# Designing an antibody Fv against a DUF4160 domain-containing protein

Target, a bacterial DUF4160 domain-containing protein: MPRIKGIPGPYRFFFTSFDCIEPPHVHVERENKTCKFWLEPLGLARSHGFSARELNAIRRIIQTHRAIILEVWHEHCG

Starting Fv, numbered sequentially along each chain: VH: QVQLQESGPGLVKPSETLSLTCTVSGSPSKWASHHWVRQPPGKGLEGLGVISYSGKAYYNSALMSRVTISKDNSKSQVSLKMSSLTAADTAVYYCARNEPPEGKNVWGQGTTVTVSS VL: DIQMTQSPSSLSASLGDRVTISCSASQGIRDDLNWYQQKPDGTVKLLIYYASRLLSGVPSRFSGSGSGTDYTLTISSLQPEDIATYYCQQLHSSPVTFGGGTKLEIK

Modelled complex:
């Protein structure tokens, strides 16, 4: 699974090979917690284990790095 | 709302190539993926493949040597080609459209294909 | 490939019964699972997406649950129009695969 590099903090941002059948989104994980955010427009798709405070922090990180995340998405999916 | 219609021949001969077209009507999202699914008589649903919004196709591993899925956005069409037909390919063929994130999913009514001499 | 094992393969129940259909994946699929209804005339409709989200317009007697490898479709009170074959489908990884189906009949 390609990890998106250059995003600081404790979360891992990544794509999977089959993500391309859906609209632009990113997977986020930390330990046993996972979530998925749509990118256009930005919105929570699903979450397992993250608190609302954590999801708000993740949302802010995605907002800050949205351009690079979308660039990697299009490199990955076309 | 979005509607799908499969079209193509109802009867084809063994060893020939099946060509089916799925015509998409309505005002669909640009992010949709399209699936081809078949159902042999008395059997369950079998996925043949999916084509992404960007045109990337993913195939049933058992059939990938015989199946090609493509789309033509200018005609709002998704196509299936399947070569080297045998009687085992007799089935109802469906196209389906999936539009996350809203979970929208639409199926065509299906088209029956019989492979017989 | 992810194998989807669906049980039972057929089921007969009375009107008003609670009906449960199971779907098991050969590996974790992270709730990338749909439930479909196929009517006897061949019409296929989505009921549940992301394992538990009810599609708009689907009666509230339908619900989905589960996680990881094990998922369940429940009909809380069986109605005559629920005569159909039900399929699960994983969209977690290529190739997309379906369960074998559960044919539901009313006694």
């Amino acid at each position: 699974m390609p990890r998106i590099k250059g995003i600081p903090g404790p979360y891992r941002f990544f794509f999977t090979s089959f993500d391309c059948i859906e609209p632009p989104h990113v997977h986020v994980e930390r330990e046993n917690k996972t979530c998925k955010f749509w990118l256009e427009p930005l919105g929570l798709a699903r979450s397992h284990g993250f608190s609302a405070r954590e999801l708000n922090a993740i949302r802010r990180i995605i907002q800050t790095h949205r351009a690079i995340i979308l660039e990697v998405w299009h490199e990955h999916c076309g | 709302q979005v509607q799908l219609q499969e079209s193509g021949p109802g009867l084809v001969k063994p060893s020939e190539t099946l060509s089916l077209t799925c015509t998409v009507s309505g005002s669909p999202s640009k992010w949709a993926s399209h699936h081809w699914v078949r159902q042999p008589p008395g059997k369950g649903l079998e996925g043949l493949g999916v084509i992404s919004y960007s045109g990337k196709a993913y195939y049933n591993s058992a059939l990938m040597s015989r199946v090609t899925i493509s789309k033509d956005n200018s005609k709002s069409q998704v196509s299936l080609k399947m070569s080297s037909l045998t009687a085992a390919d007799t089935a109802v063929y469906y196209c389906a459209r999936n539009e996350p994130p809203e979970g929208k999913n639409v199926w065509g009514q299906g088209t029956t294909v019989t492979v017989s001499s | 490939d992810i194998q989807m094992t669906q049980s039972p393969s057929s089921l007969s129940a009375s009107l008003g019964d609670r009906v449960t259909i199971s779907c098991s994946a050969s590996q974790g699929i992270r709730d990338d699972l749909n439930w479909y209804q196929q009517k006897p005339d061949g019409t296929v409709k989505l009921l549940i997406y992301y394992a538990s989200r009810l599609l708009s317009g689907v009666p509230s007697r339908f619900s989905g649950s589960g996680s990881g490898t094990d998922y369940t479709l429940t009909i809380s009170s069986l109605q005559p129009e629920d005569i159909a074959t039900y399929y699960c489908q994983q969209l977690h990884s290529s190739p997309v695969t379906f369960g074998g189906g559960t044919k539901l009949e009313i006694k």

All structures and binding effects here are computed, and none has been measured.

## The VL loops and CDR-H2

What does VL S93→A do in CDR-L3?

Result: Computed binding is essentially unchanged. Serine and alanine both only graze target F18, so the hydroxyl appears to contribute little. VL Y50 picks up packing against target R46, but the starting Fv remains the working design.

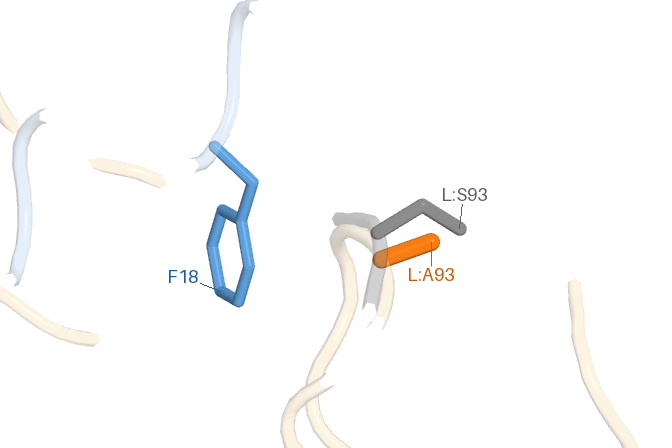
VL S93→A near target F18, with the old side chain gray, the new one orange and target residues blue, as in all the close-ups. Here and below, any dashes link polar atoms that lie close in one sampled model; the description keeps to bonds found in a majority of the models.

What happens next door with VL H92→Y?

Result: The candidate is predicted to bind much more weakly. H92 makes only glancing contact with target F18, and with tyrosine the complex cannot be placed reliably. The larger ring may not fit, though the contacts do not establish a cause.

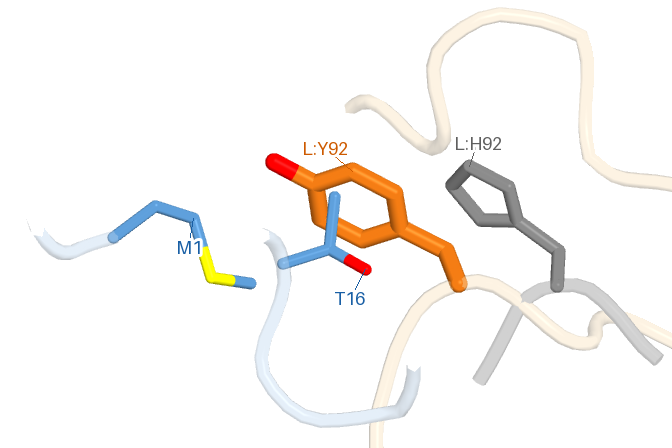
VL H92→Y with target M1 and T16.

How do VL D31→Y and VL V96→I fare together?

Result: Computed binding goes down. Before the swaps, D31 in CDR-L1 skims target R46 and V96 in CDR-L3 packs against target F18. Both replacements add bulk, but the new pose is too uncertain to show whether either causes crowding.

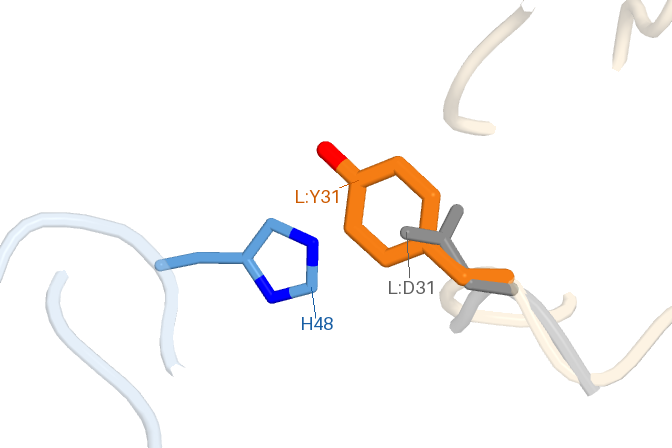
VL D31→Y near target H48, with the variant laid onto the earlier design's pose.

What is the effect of VH S52→P in CDR-H2?

Result: Computed binding drops sharply. Serine lightly brushes target C20 and I21, while the proline candidate has no dependable pose. Proline restricts the backbone and removes an amide hydrogen, so it may disturb the shape of this loop.

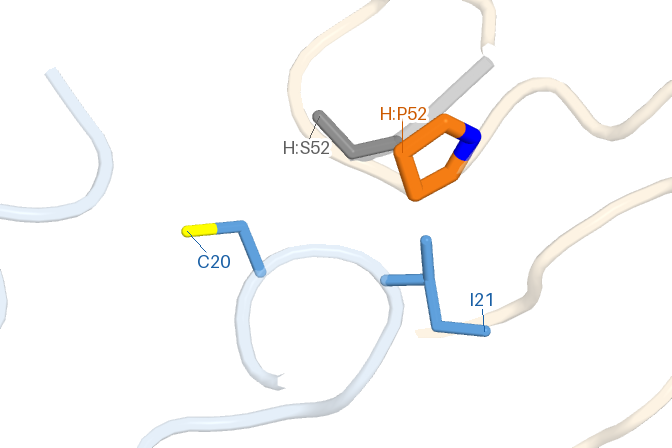
VH S52→P with target C20 and I21.

What about VL D31→T alone?

Result: This candidate is predicted to bind worse. Where aspartate hardly reaches target R46, threonine hydrogen-bonds to it through both backbone and side chain. Some packing appears elsewhere, but VL Y50 loses its hydrogen bond to target E22. That loss, or the removal of a negative charge near an arginine, may outweigh the new bonds.

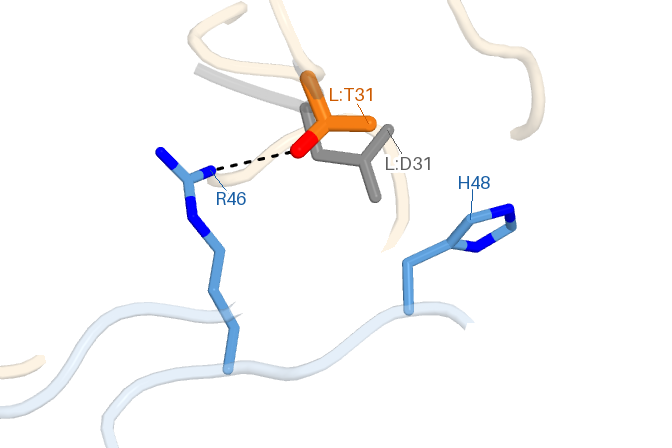
VL D31→T with target R46 and H48.

How does the Fv respond to VL R30→V, D31→Q and L91→W?

Result: It is predicted to bind more weakly. In the working design, the backbone of R30 hydrogen-bonds to target R46, D31 grazes that same arginine, and L91 just reaches target F18 and I21. No trustworthy pose emerges for the candidate, so the three effects cannot be separated.

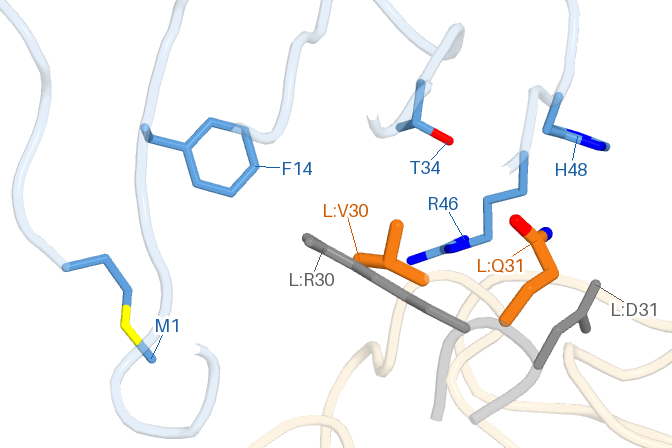
VL R30→V and D31→Q with target M1, F14, T34, R46 and H48.

What follows from VH S54→T with VL Y50→H?

Result: Computed binding falls. VH S54 hydrogen-bonds to the backbone of target C77, whereas threonine makes no lasting contact. In CDR-L2, histidine trades tyrosine's hydrogen bond to target E22 for bonding and packing with target R46.

VH E102 gains a salt bridge to target K36, but VH Y53 loses its bond to target W73 and VH P101 leaves target W38. Either swap could be responsible, and the starting Fv is still the working design.

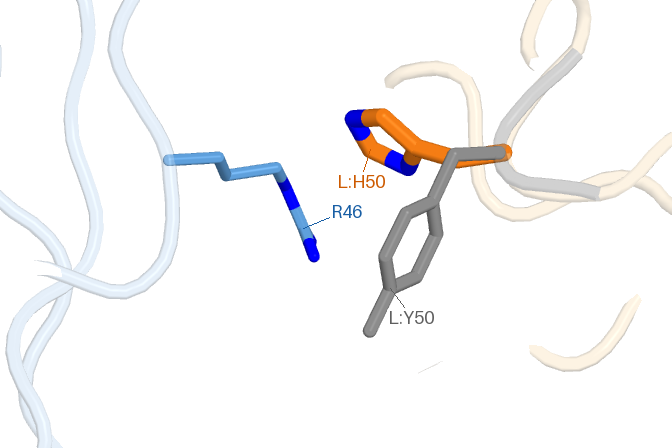
VL Y50→H beside target R46, with the old binder laid onto the new pose.

## CDR-H3 and the neighbouring VL surface

What do VH G103→K and VL S94→T do as a pair?

Result: The pair is predicted to bind more tightly and becomes the working design. Glycine in CDR-H3 has no stable contact, while lysine reaches target F18. VL S94 packs against F18; threonine instead hydrogen-bonds to target S17 through backbone and side chain, and packs against target I21.

Threonine's hydroxyl and methyl plausibly suit this mixed polar and greasy patch. However, the pose also shifts, bringing VH Y53 onto target P23, so neither swap can take sole credit.

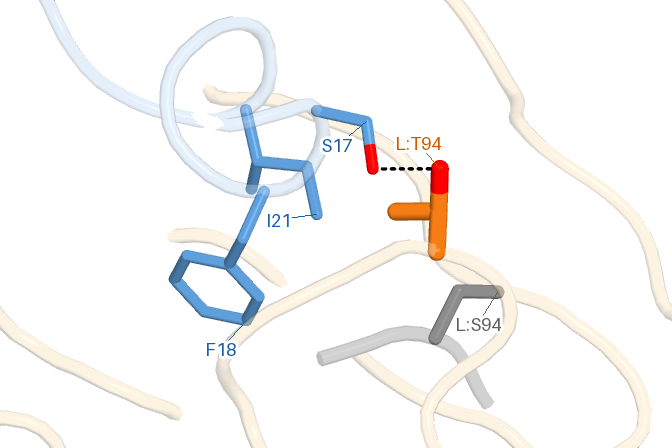
VL S94→T with target S17, F18 and I21.

What happens on adding VH P101→R, VL Y49→D and VL R53→E?

Result: Computed binding goes up greatly, and all three swaps enter the working design. VH P101 packs against target W38 and A45, with a backbone hydrogen bond to target K36. Arginine keeps the W38 contact, lies against target P23 and hydrogen-bonds to the backbone of target E40.

VL Y49, a framework residue, has no steady contact, but aspartate forms a salt bridge with target R46. VL R53 only skims target R46, S47 and H48, while glutamate packs against R46 and bonds to the S47 backbone. A more acidic VL surface probably complements R46, although the swaps are not isolated. VH K103 also moves from F18 to R46, despite their like charges.

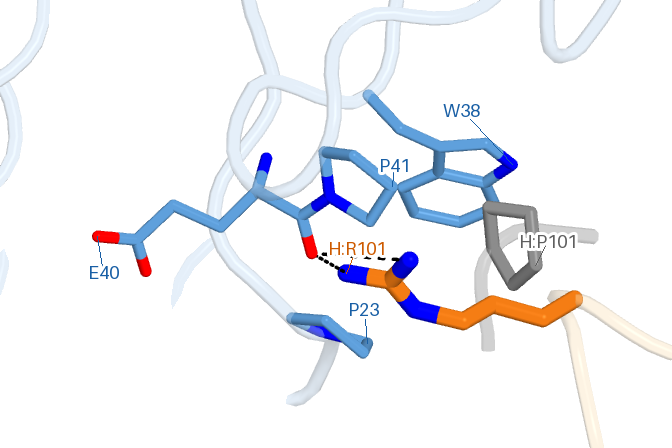
VH P101→R with target P23, W38, E40 and P41, the old binder laid onto the new pose.

What does VL R30→S change in CDR-L1?

Result: The candidate is predicted to bind better, and serine is carried forward. Arginine packs against target M1, F14 and E29 and forms a salt bridge with E29. Serine keeps only a hydrogen bond to E29, yet salt bridges appear between VL D32 and target K36 and between VL E53 and target R46. A small, neutral residue may let those acidic neighbours settle against the target's positive charges.

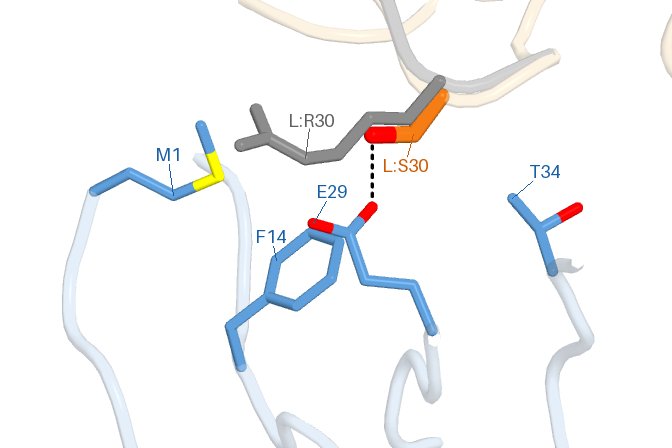
VL R30→S with target M1, F14, E29 and T34.

## The contacts around target F18, I21 and R46

How does the combination of VH S52→T, VL H92→Y and VL T94→S fare?

Result: It is predicted to bind far worse. VH T52 adds target C20 to serine's contact with I21. By now, VL H92 packs against target M1 and T16, and its backbone hydrogen-bonds to T16 and the F18 backbone; tyrosine merely brushes F18. VL S94 gives up threonine's bonds to target S17 for packing against F18.

The pose shifts, and losing the CDR-L3 hydrogen bonds is a plausible cause of the decline. This fits the earlier H92→Y candidate without isolating that swap here.

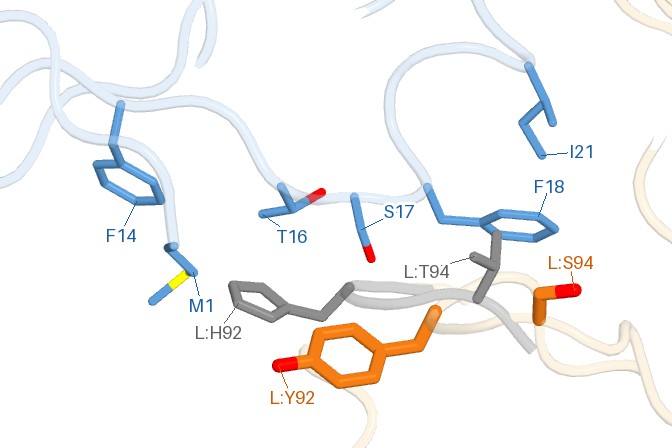
VL H92→Y and T94→S with target M1, F14, T16, S17, F18 and I21.

What comes of VH K103→A together with VL S30→R?

Result: Computed binding goes down. Alanine removes the like-charge pairing with target R46 but also most of lysine's packing there, and VH P100 loses its backbone bond to R46. VL R30 recovers its contacts with target M1, F14 and E29, while the salt bridges of VL D32 and E53 disappear. This mirrors R30→S, so the arginine may explain the decline, leaving lysine's own value unclear.

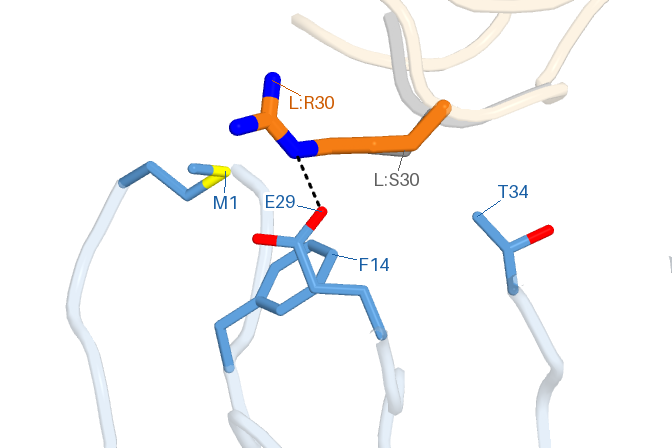
VL S30→R with target M1, F14, E29 and T34.

What if VH Y53→R is paired with VL H92→S?

Result: The pair is predicted to bind more weakly. VH Y53 rests against target I21, E22 and P23, whereas arginine finds no settled contact. VL S92 preserves the backbone bonds to target T16 and F18 but loses histidine's packing against M1 and T16. Each swap removes a ring from the target surface, and either loss could matter.

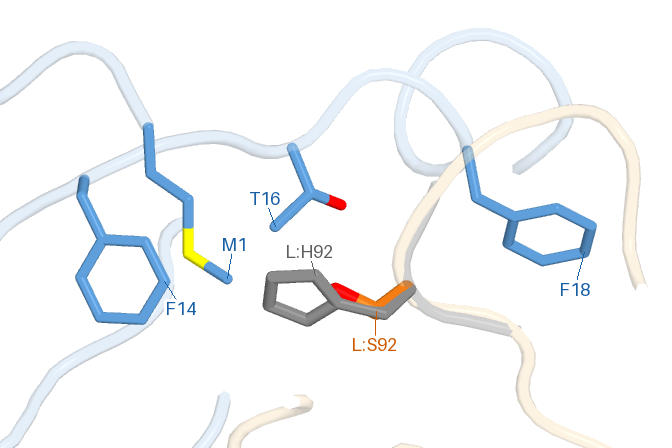
VL H92→S with target M1, F14, T16 and F18.

What do VH S52→P and VH K103→H do together?

Result: Computed binding falls steeply. Proline touches target I21 as serine does, but the pose shifts and neighbouring VH Y53 leaves I21. Histidine loses lysine's contact with target R46, and the hydrogen bonds from VH P100 to R46 and VL D31 to target T34 vanish. Loop distortion by proline would fit both S52→P candidates, though histidine may contribute here.

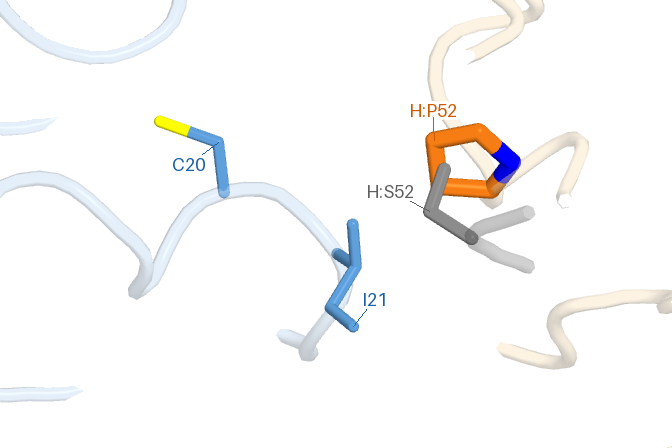
VH S52→P with target C20 and I21.

## CDR-H3 and CDR-L2 at the target's strands

What is the effect of VH P100→I?

Result: The candidate is predicted to bind much worse. Proline packs against target E22 and W38, and its backbone hydrogen-bonds to R46. Isoleucine touches E22 and P23 but loses both W38 and that bond, while VH K103 also leaves R46. Proline's rigid ring probably holds CDR-H3 in a shape that reaches both residues.

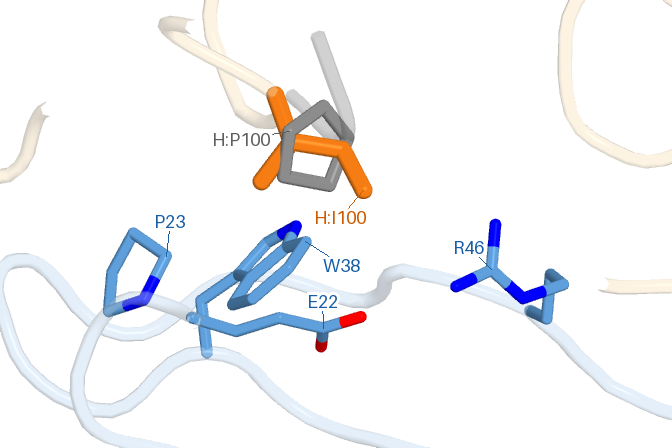
VH P100→I with target E22, P23, W38 and R46.

How do VH Y53→P, VH P100→T and VL L91→P behave together?

Result: Computed binding declines. VH P53 keeps only target I21 among tyrosine's partners. VH T100 hydrogen-bonds to target E22 but, like isoleucine, loses W38 and R46. VL P91 barely reaches target F18, which leucine packs against. The pose shifts and VL D31 loses its bonds to target T34 and H48, so no single swap can be blamed.

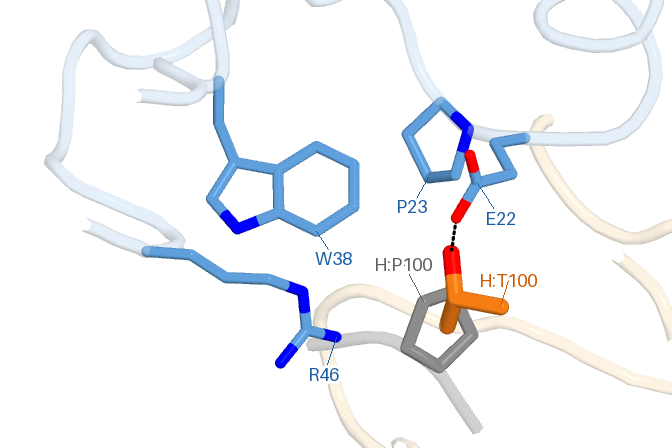
VH P100→T with target E22, P23, W38 and R46.

What does VL Y50→E do in CDR-L2?

Result: This Fv is predicted to bind far more weakly. Tyrosine hydrogen-bonds to target T34 and the C35 backbone while packing against K36, R46 and S47. Glutamate forms salt bridges with K36 and R46 and still packs against R46, but gives up the rest. VH P100 and K103 lose R46 too. Charge pairing apparently cannot replace the broad ring and its hydroxyl.

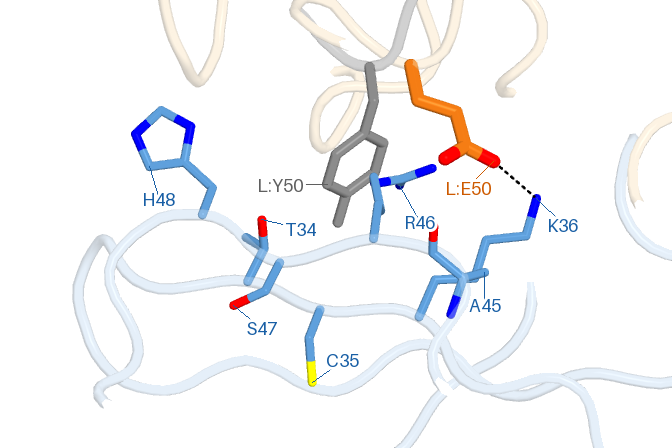
VL Y50→E with target T34, C35, K36, A45, R46, S47 and H48.

## What this target wants from a binder

The best design carries VH P101→R and G103→K with VL R30→S, Y49→D, R53→E and S94→T. It is predicted to bind far more tightly than the starting Fv, and its interface is modelled with confidence.

Its sequence: VH: QVQLQESGPGLVKPSETLSLTCTVSGSPSKWASHHWVRQPPGKGLEGLGVISYSGKAYYNSALMSRVTISKDNSKSQVSLKMSSLTAADTAVYYCARNEPREKKNVWGQGTTVTVSS VL: DIQMTQSPSSLSASLGDRVTISCSASQGISDDLNWYQQKPDGTVKLLIDYASELLSGVPSRFSGSGSGTDYTLTISSLQPEDIATYYCQQLHSTPVTFGGGTKLEIK

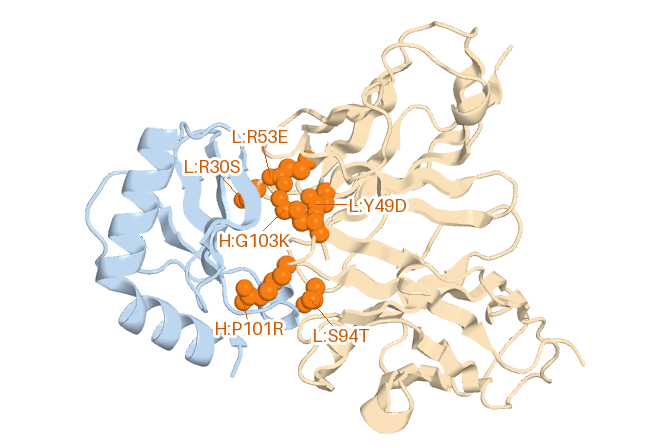
The whole final complex, with the target pale blue, the binder pale orange and side chains that differ from the start as orange spheres.

Around target K36 and R46, the predictions favor acidic residues at VL 32, 49 and 53, with tyrosine kept at VL 50. They also favor a small, neutral serine at VL 30 and aspartate at VL 31, which bonds to target T34 and H48.

Along target I21 to P23 and W38, they favor serine at VH 52, tyrosine at VH 53 and proline at VH 100. Near target T16 to F18, they favor histidine at VL 92 and threonine at VL 94, with VL L91 and V96 supplying hydrophobic packing against F18. Support for VH Y53, R101 and K103 and for VL D49, E53 and T94 comes only from combined swaps.

The predictions argue most strongly against proline at VH 52, isoleucine at VH 100, tyrosine at VL 92 and glutamate at VL 50. They also disfavor chasing one new hydrogen bond or salt bridge at the expense of the contacts around it.